Scientist: The target is a Bacillota protein containing a peptidase S9 prolyl oligopeptidase catalytic domain: MNPDKQEMNAIVRTVPIDRAIPNGLDVNDFVVLMREYEKGGDYADICDSLGDRSRASADHAMRQGHLMTATTFYLNAVAAYRVGQYTIIPDTDKKLGMYRKLIDCYSEAAKLYTPEIERIEVPYKNSKMAGWLRMPQNTAGKVPVVISIGGADGWREEHHNYSSYYAERGLAYLMIDGPGQGETRLFNKMYMELNNEEALNEIVEYVSIDNRFGKIGMVGYSFGGYLVARTAGISKKLDACVINGGSYFPKEIIKFIPHFSKVFSALSNKKGTELEKFIDNMTMEGHASNITCSLLVNHGIPDPLFSAEGVEKIYNEARSTDKTLKLWKDGNHCVTNHASETITMFADFFMDRLK

The starting design is a 79-residue minibinder: SEVLEVLKQMEIPDLIEVLREFFPDEEVDESAKNAKEFGPEKTARLVLTSYQMFYDPDDLEELLRVARRVLRKQRRRNR

Backbone model:
């Protein structure tokens, strides 16, 4: 097999049906995408076309006054553009163009929610981390807030469908891109640095001084699970944490597999020796014992990227008096093949601890 | 998995030999630089992960065949 085709197939396999559909890709778009890709079409171009088609349908619905239909198709477009740009690792004009369309469509959909999904910008150093806040309806008093942190390639808009589960339970849900992620990286040029948990703790501090919010939770997915685990070890204001599909030694896979070295070079804007130093600091060793908040560790036993043994070590070393380990005998990476069970479990975990 | 149990029986040089059957030498050379730091058990898991990412994750027969061949060679050397 051609090495370039082999690497493309590997990236495409990271977006299986049980990641794509629950995270917002229309099932009919997925069918078209996979069929055209198998015929030799370009994955990113197919997704870009699918996104443009859905955006056009949404715009038409807006002109007709069909706001719920417009919301549906704006969100379908968001998912198509998001999936398409996964195959583009460097910050090329093509990636930025697709990502601009993604954000524009999400902004339109956000305006159509009641209450509107609010744009949030958290200052950090000389730039800002960008996010979307969904508030529950009909609140009395302070509202608990859960901060959602993505991984290496699954960023804030991928989590949109989770937000309803939190809002229904009276919880605010903040989907935010940290350094190296999404809008924060691509347009605000904030790259991932050593001690990235300091940036994520600034999000915790930011919400803690907003008089709308009460207790604070944080959930992290994949590499984001590692980031949240590190953040939980230093934060003084985080009340509860979920680590989903996380890692004890993420540096191992990143250093061993050249594809991931390329991904983390883009996240950090580092190369050569500076990249090696950045990656070498990616460990929970010496850090996991600092975790004292309420903790849920969720993982698939056969996870091919991050071992269950690694997250068991996080669980065992954490000093939380309230900690739960959930291992799924057949769970894939991030347990996307049990989506309803895991997202309801996370939302209930936070409801029980933050309300 | 059956494949992981075979890979766990190998020393690092033989784990790297398994990788060379499936990946270009320059990529494998980068992986090899880090394998000593990780030790044999973690390296075995990473070899399996590499295959599952870049080949069909549902078809481990070729990886198993290669792993068994390399393990037999290792055992003959250590006799």
């Amino acid at each position: 097999m051609n090495p370039d085709k082999q690497e493309m197939n590997a990236i495409v396999r990271t977006v299986p049906i049980d990641r794509a559909i629950p995270n917002g890709l229309d099932v009919n778009d997925f069918v078209v995408l996979m069929r055209e890709y198998e015929k030799g079409g370009d994955y990113a171009d197919i997704c870009d076309s699918l996104g443009d088609r859905s955006r056009a349908s949404a715009d038409h619905a807006m002109r007709q006054g069909h706001l719920m239909t417009a919301t549906t198709f704006y969100l379908n477009a968001v998912a198509a553009y998001r999936v398409g740009q996964y195959t583009i690792i460097p910050d090329t004009d093509k990636k930025l163009g697709m990502y601009r369309k993604l954000i524009d469509c999400y902004s339109e959909a956000a305006k159509l929610y009641t209450p509107e999904i609010e744009r949030i910008e958290v200052p950090y150093k000389n730039s800002k981390m960008a996010g979307w806040l969904r508030m529950p309806q009909n609140t009395a008093g302070k509202v608990p807030v859960v901060i959602s942190i993505g991984g290496a390639d699954g960023w804030r808009e991928e989590h949109h469908n989770y937000s309803s589960y939190y809002a229904e339970r009276g919880l605010a849900y903040l989907m935010i891109d940290g350094p190296g992620q999404g809008e924060t990286r691509l347009f605000n040029k904030m790259y991932m640095e050593l001690n990235n948990e300091e940036a994520l703790n600034e999000i915790v501090e930011y919400v803690s001084i907003d008089n709308r919010f009460g207790k604070i939770g944080m959930v992290g997915y994949s590499f984001g699970g590692y980031l949240v685990a590190r953040t939980a070890g230093i934060s003084k204001k985080l009340d509860a944490c979920v680590i989903n599909g996380g890692s004890y030694f993420p540096k191992e896979i990143i250093k061993f597999i050249p594809h991931f070295s390329k991904v983390f070079s883009a996240l950090s804007n580092k190369k050569g020796t500076e990249l090696e130093k950045f990656i070498d600091n990616m460990t929970m060793e010496g850090h996991a014992s600092n975790i004292t908040c309420s903790l849920l560790v969720n993982h698939g036993i056969p996870d091919p990227l991050f071992s269950a043994e690694g997250v068991e070590k996080i669980y065992n070393e954490a000093r939380s008096t309230d900690k739960t380990l959930k291992l799924w005998k057949d769970g894939n990476h991030c347990v996307t093949n049990h989506a309803s069970e895991t997202i309801t479990m996370f939302a209930d975990f936070f409801m029980d601890r933050l309300k | 998995s059956e494949v992981l149990e075979v890979l766990k029986q190998m020393e690092i040089p033989d784990l790297i030999e398994v990788l060379r059957e499936f990946f270009p030498d320059e990529e494998v050379d980068e992986s090899a630089k880090n394998a000593k730091e990780f030790g044999p058990e973690k390296t075995a898991r990473l070899v399996l992960t590499s295959y599952q990412m870049f080949y069909d994750p549902d078809d481990l027969e070729e990886l198993l065949r290669v792993a068994r061949r390399v393990l037999r060679k290792q055992r003959r050397r250590n006799r």

Where do they meet?

Colleague: Mainly binder helices 3 and 4 cover the target's stretch from Glu252 to Phe260, its loop at Pro304 and Leu305, and its helix bearing Gln6, Ala10 and Arg13. Every structure and effect here is computed, with no experimental confirmation.

Scientist: I need a binder at least as good as the baseline, our best so far. Does asparagine 34 to serine with leucine 46 to alanine clear that bar?

Colleague: No, it is predicted to fall far short, with no reliable placement. Asn34 in helix 3 hydrogen-bonds to target Lys255, and Leu46 in helix 4 rests on target Ile253 and Phe256. Shorter side chains probably cannot reach those partners.

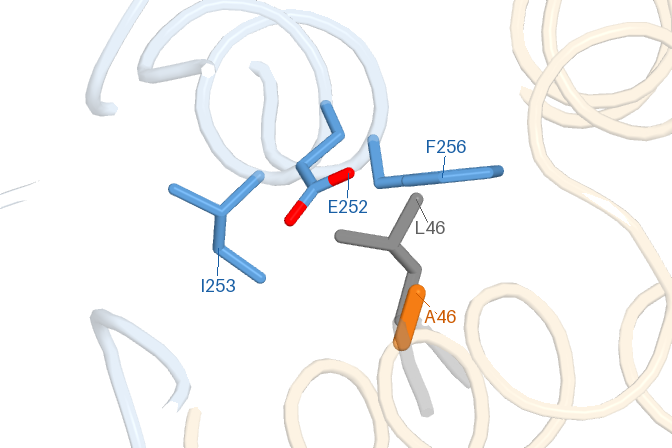
Leucine 46 to alanine near Glu252, Ile253 and Phe256, with the old side chain gray, the new orange and target residues blue. Only one of the repeated predictions is pictured each time, with dashes for its possible hydrogen bonds; the text counts only contacts that most of the models share.

Scientist: True or false: lysine 42 to leucine with methionine 53 to valine changes binding very little.

Colleague: False; predicted binding improves, making this the baseline. In helix 4, Leu42 still lies against target Glu252, without lysine's salt bridge. Val53 keeps target Phe260 but loses Leu305 and a backbone hydrogen bond to Arg13. Those losses don't explain the gain.

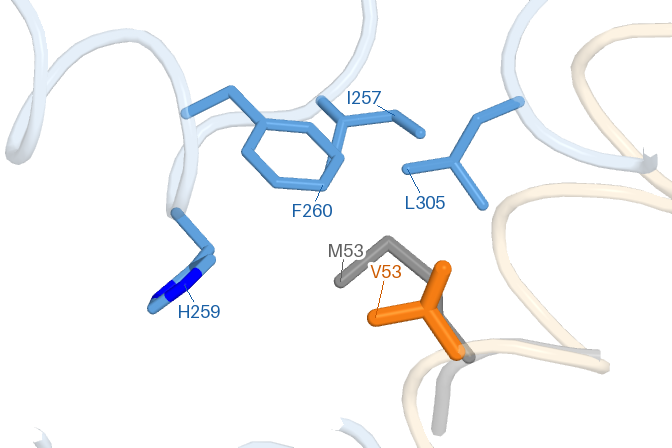
Methionine 53 to valine near target Ile257, His259, Phe260 and Leu305.

Scientist: Is methionine 10 to leucine with threonine 43 to valine likely to be harmful?

Colleague: No, the prediction is beneficial, and both carry forward. Loop position 10 has no lasting target contact either way. Position 43 in helix 4 stays on target Phe256, where replacing a hydroxyl with a methyl plausibly suits the ring. Binder Phe22 also gains a backbone hydrogen bond to target Gln6.

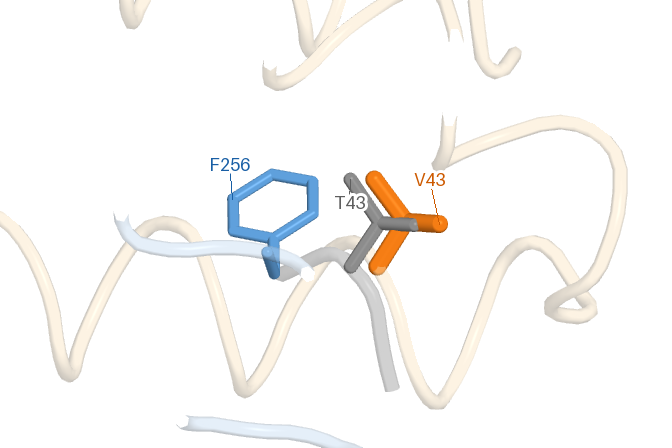
Threonine 43 to valine beside target Phe256.

Scientist: Does the mutant with leucine 42 to methionine and valine 53 to threonine retain less affinity?

Colleague: Yes, far less is predicted. Met42 still meets target Glu252, but Thr53 leaves target Phe260 and only grazes Ala10, Arg13 and Leu305. A hydroxyl may suit this nonpolar patch poorly.

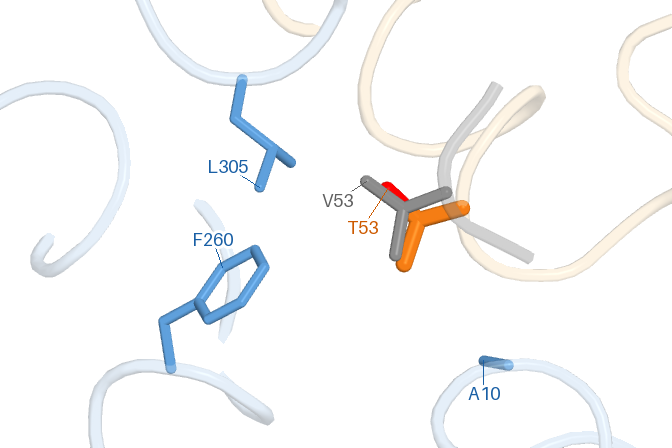
Valine 53 to threonine near target Ala10, Phe260 and Leu305.

Scientist: Should phenylalanine 38 to histidine with valine 53 to isoleucine be avoided?

Colleague: Yes, expected binding drops sharply, and the placement becomes uncertain. Phe38 in helix 3 lies on target Phe256, which may disfavor the more polar histidine. Isoleucine could also crowd valine's spot by target Phe260.

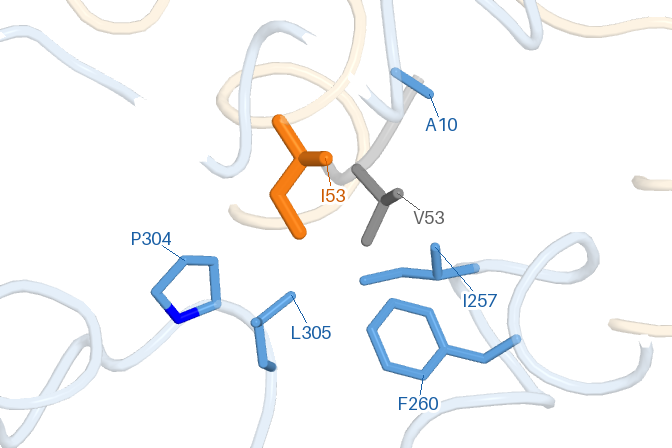
Valine 53 to isoleucine near target Ile257, Phe260 and Leu305.

Scientist: Does valine 47 to phenylalanine with valine 53 to methionine at least match the baseline?

Colleague: No, it is modelled as far weaker, without a dependable arrangement. Val47 in helix 4 just brushes target Phe256, perhaps leaving no room for a ring. The starting design accommodates Met53, so I suspect Phe47 more.

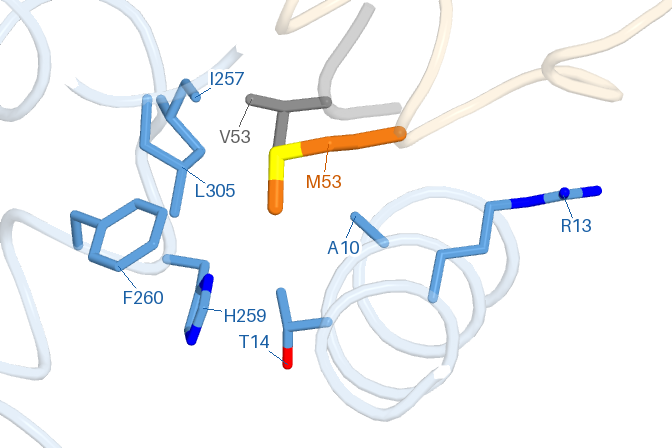
Valine 53 to methionine near target Arg13, Phe260 and Leu305.

Scientist: True or false: leucine 46 to isoleucine with aspartate 56 to leucine makes little difference.

Colleague: False; predicted binding deteriorates greatly, with no clear docking. Leu46 fits against target Glu252 and Phe256, and isoleucine's earlier branching may spoil that. Loop residue Asp56 skims target Arg13, so its negative charge could matter too.

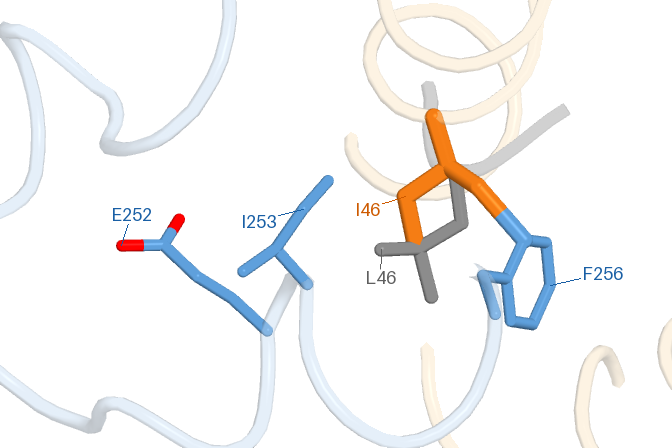
Leucine 46 to isoleucine near target Glu252, Ile253 and Phe256.

Scientist: Would serine 31 to valine with aspartate 56 to leucine hurt?

Colleague: Yes, the model predicts severe harm and cannot place the binder reliably. Ser31 in helix 3 hydrogen-bonds to the backbone of target Phe256, which valine's side chain cannot do. Leu56 remains a suspect too.

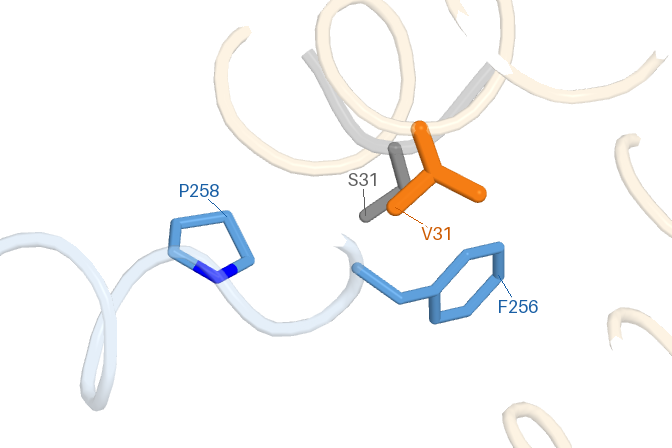
Serine 31 to valine near target Phe256 and Pro258, overlaid on the earlier design's pose.

Scientist: Is affinity lower with phenylalanine 23 to glutamine and lysine 33 to arginine?

Colleague: Yes, much lower in the prediction. Loop residue Phe23 only grazes target Gln6, and neither Gln23 nor position 33 in helix 3 holds a target contact. Binder Leu46 loses target Glu252, but the contacts hardly explain so large a drop.

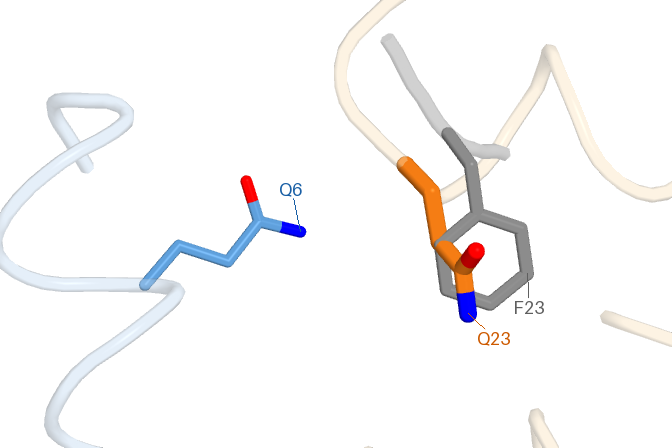
Phenylalanine 23 to glutamine near target Gln6.

Scientist: Should I avoid glutamate 30 to tyrosine with arginine 45 to tyrosine?

Colleague: Yes, computed binding falls steeply, leaving no trustworthy placement. Glu30 in helix 3 brushes target Pro258, while Arg45 in helix 4 has no stable partner in the baseline. Such light contacts leave the cause unclear.

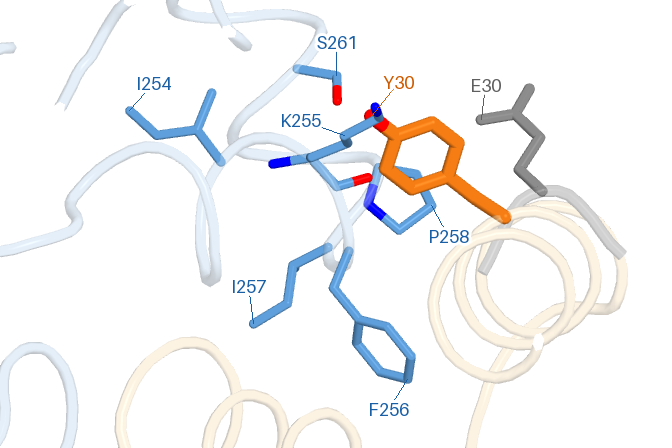
Glutamate 30 to tyrosine near target Lys255 and Pro258, overlaid on the earlier design's pose.

Scientist: Does glutamate 30 to serine with serine 31 to isoleucine meet my bar?

Colleague: No, it is predicted to miss widely, with uncertain docking. Like valine, Ile31 adds bulk and lacks the hydroxyl that bonds to target Phe256's backbone, though Ser30 may contribute.

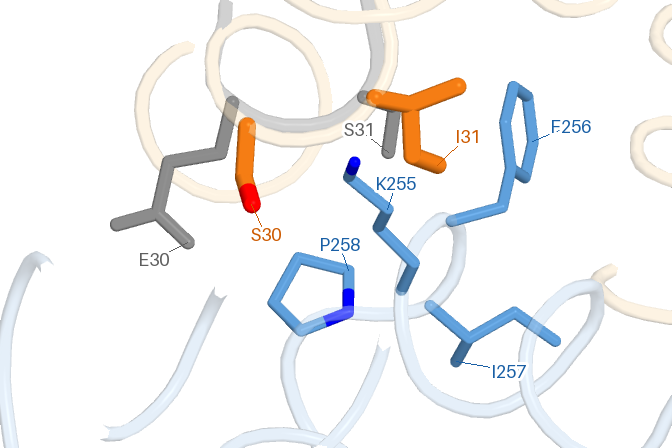
Serine 31 to isoleucine and glutamate 30 to serine near target Phe256 and Pro258, overlaid on the earlier design's pose.

Scientist: True or false: glutamate 30 to lysine with leucine 46 to phenylalanine barely alters binding.

Colleague: False; modelled binding worsens greatly, and no arrangement is convincing. Lys30 reverses a charge near target Pro258, and a ring may overfill leucine's space against target Glu252 and Phe256.

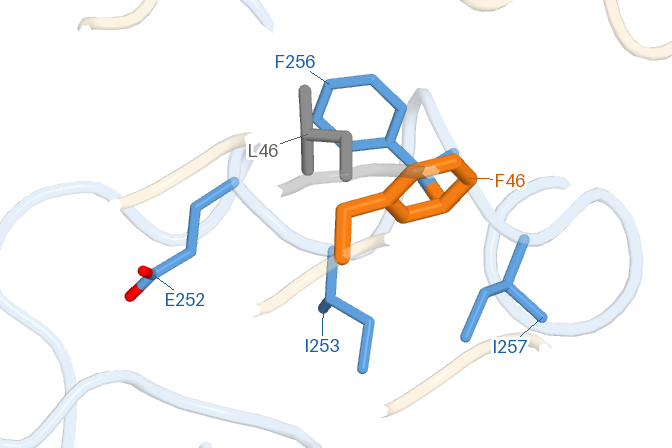
Leucine 46 to phenylalanine near target Glu252, Ile253, Phe256 and Ile257.

Scientist: Is serine 50 to asparagine with valine 53 to alanine likely to do harm?

Colleague: Yes, a large loss is predicted. Asn50 in helix 4 presses on target Ile257, which serine only brushes. But Ala53, probably too short, loses target Phe260, and binder Tyr55 loses its backbone hydrogen bond to target Arg13.

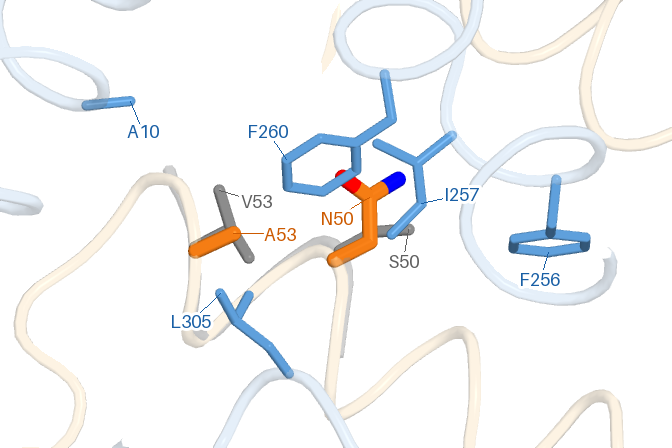
Valine 53 to alanine and serine 50 to asparagine near target Ile257, Phe260 and Leu305.

Scientist: Does valine 47 to aspartate with aspartate 56 to leucine retain less affinity?

Colleague: Yes, far less is expected, with no credible placement. Asp47 would put a charge beside target Phe256, likely a costly burial. Every mutant carrying Leu56 fares badly, however, so the blame is uncertain.

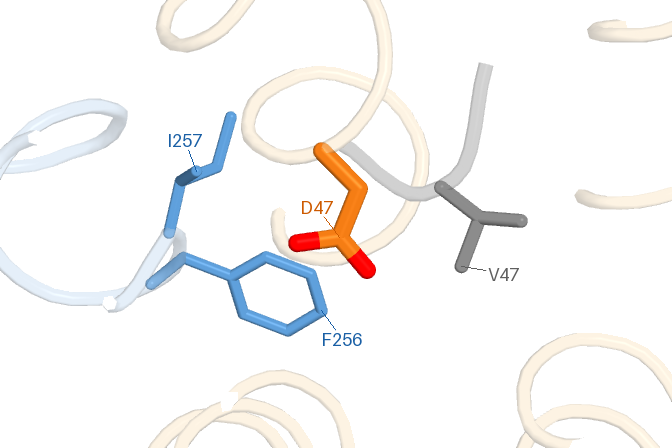
Valine 47 to aspartate near target Phe256 and Ile257, overlaid on the earlier design's pose.

Scientist: Is arginine 45 to lysine with valine 53 to tryptophan one to avoid?

Colleague: Yes, predicted binding drops heavily. Lys45 just reaches target Glu309. Trp53 trades target Phe260 for Thr14, Leu305 and a backbone hydrogen bond to Arg13. Binder Leu46 and Gln52 lose target Glu252 and Pro304, suggesting the big ring displaces helix 4.

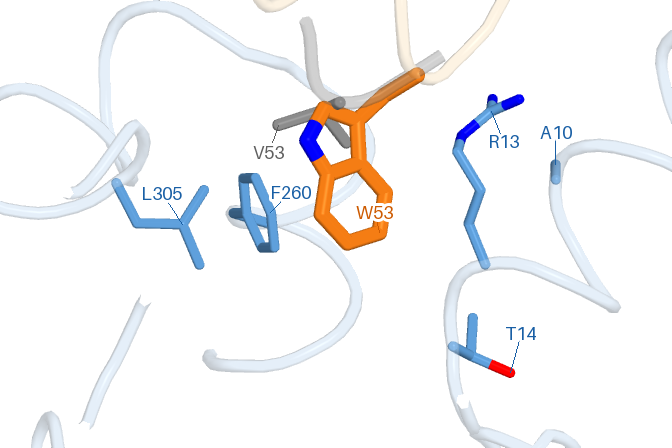
Valine 53 to tryptophan near target Arg13, Thr14, Phe260 and Leu305.

Scientist: Does isoleucine 16 to leucine with phenylalanine 38 to leucine clear the bar?

Colleague: Yes, it surpasses the baseline in the prediction and replaces it. Leu16 in helix 2 reaches target Phe256, unlike isoleucine. Leu38 keeps that contact and binder Val47 closes in, suggesting a snugger nonpolar cradle. Binder Val53 shifts from target Phe260 to Pro304 and Leu305.

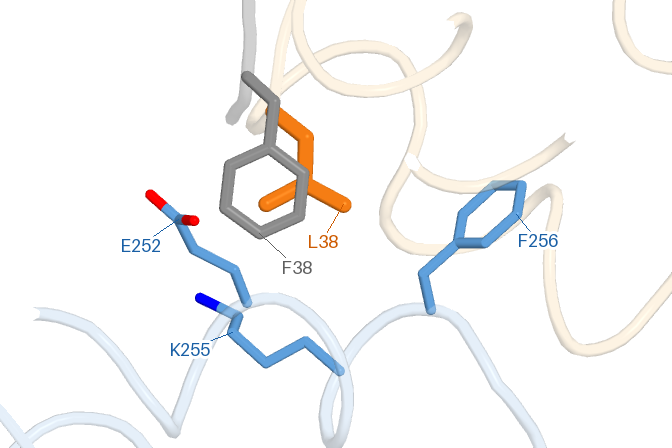
Phenylalanine 38 to leucine near target Glu252, Lys255 and Phe256.

Scientist: True or false: phenylalanine 22 to serine with leucine 42 to arginine has little effect.

Colleague: False; predicted binding declines sharply, although Arg42 forms a salt bridge with target Glu252. Ser22 in helix 2 loses the backbone hydrogen bond to target Gln6, and binder Leu16 leaves target Phe256. Perhaps Phe22's ring supports that packing.

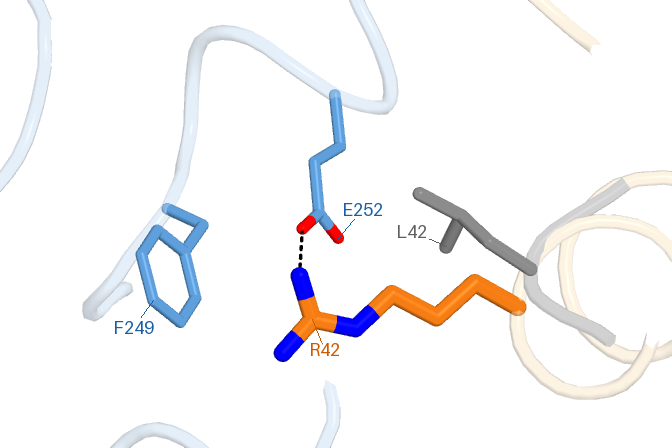
Leucine 42 to arginine near target Phe249 and Glu252.

Scientist: Which design is best overall?

Colleague: The one with Leu10, Leu16, Leu38, Leu42, Val43 and Val53, confidently placed and predicted to bind far better than the start: SEVLEVLKQLEIPDLLEVLREFFPDEEVDESAKNAKELGPELVARLVLTSYQVFYDPDDLEELLRVARRVLRKQRRRNR

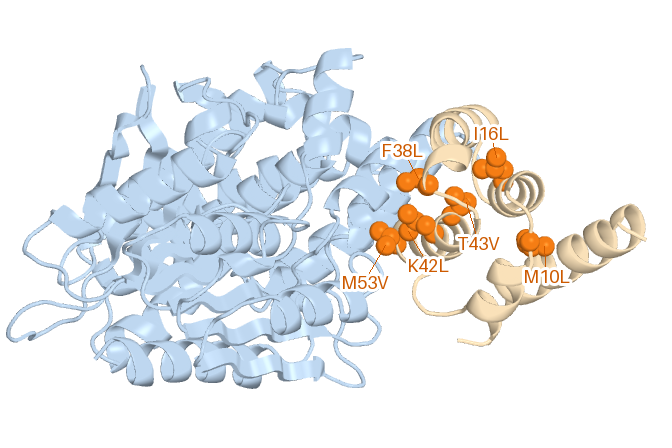
The final complex, target pale blue and binder pale orange, with side chains that differ from the start as orange spheres.

Scientist: What does this target want?

Colleague: The predictions favor an aliphatic cradle for target Phe256, built from binder Leu16, Leu19, Leu38, Val43, Leu46 and Val47. Around it, they favor binder Ser31 and Asn34 bonding to the target backbone, Glu37 pairing with target Lys255, and Leu42 against target Glu252. Binder Val53 covers target Pro304 and Leu305, while Phe54 meets target Ala10, Ile257, His259 and Phe260.

They disfavor polar or oversized residues in the cradle, branched ones at binder position 31, and replacing binder Glu30, Leu46, Val53 or Asp56. A salt bridge to target Glu252 appears dispensable. Since every substitution comes paired, each individual preference remains an inference.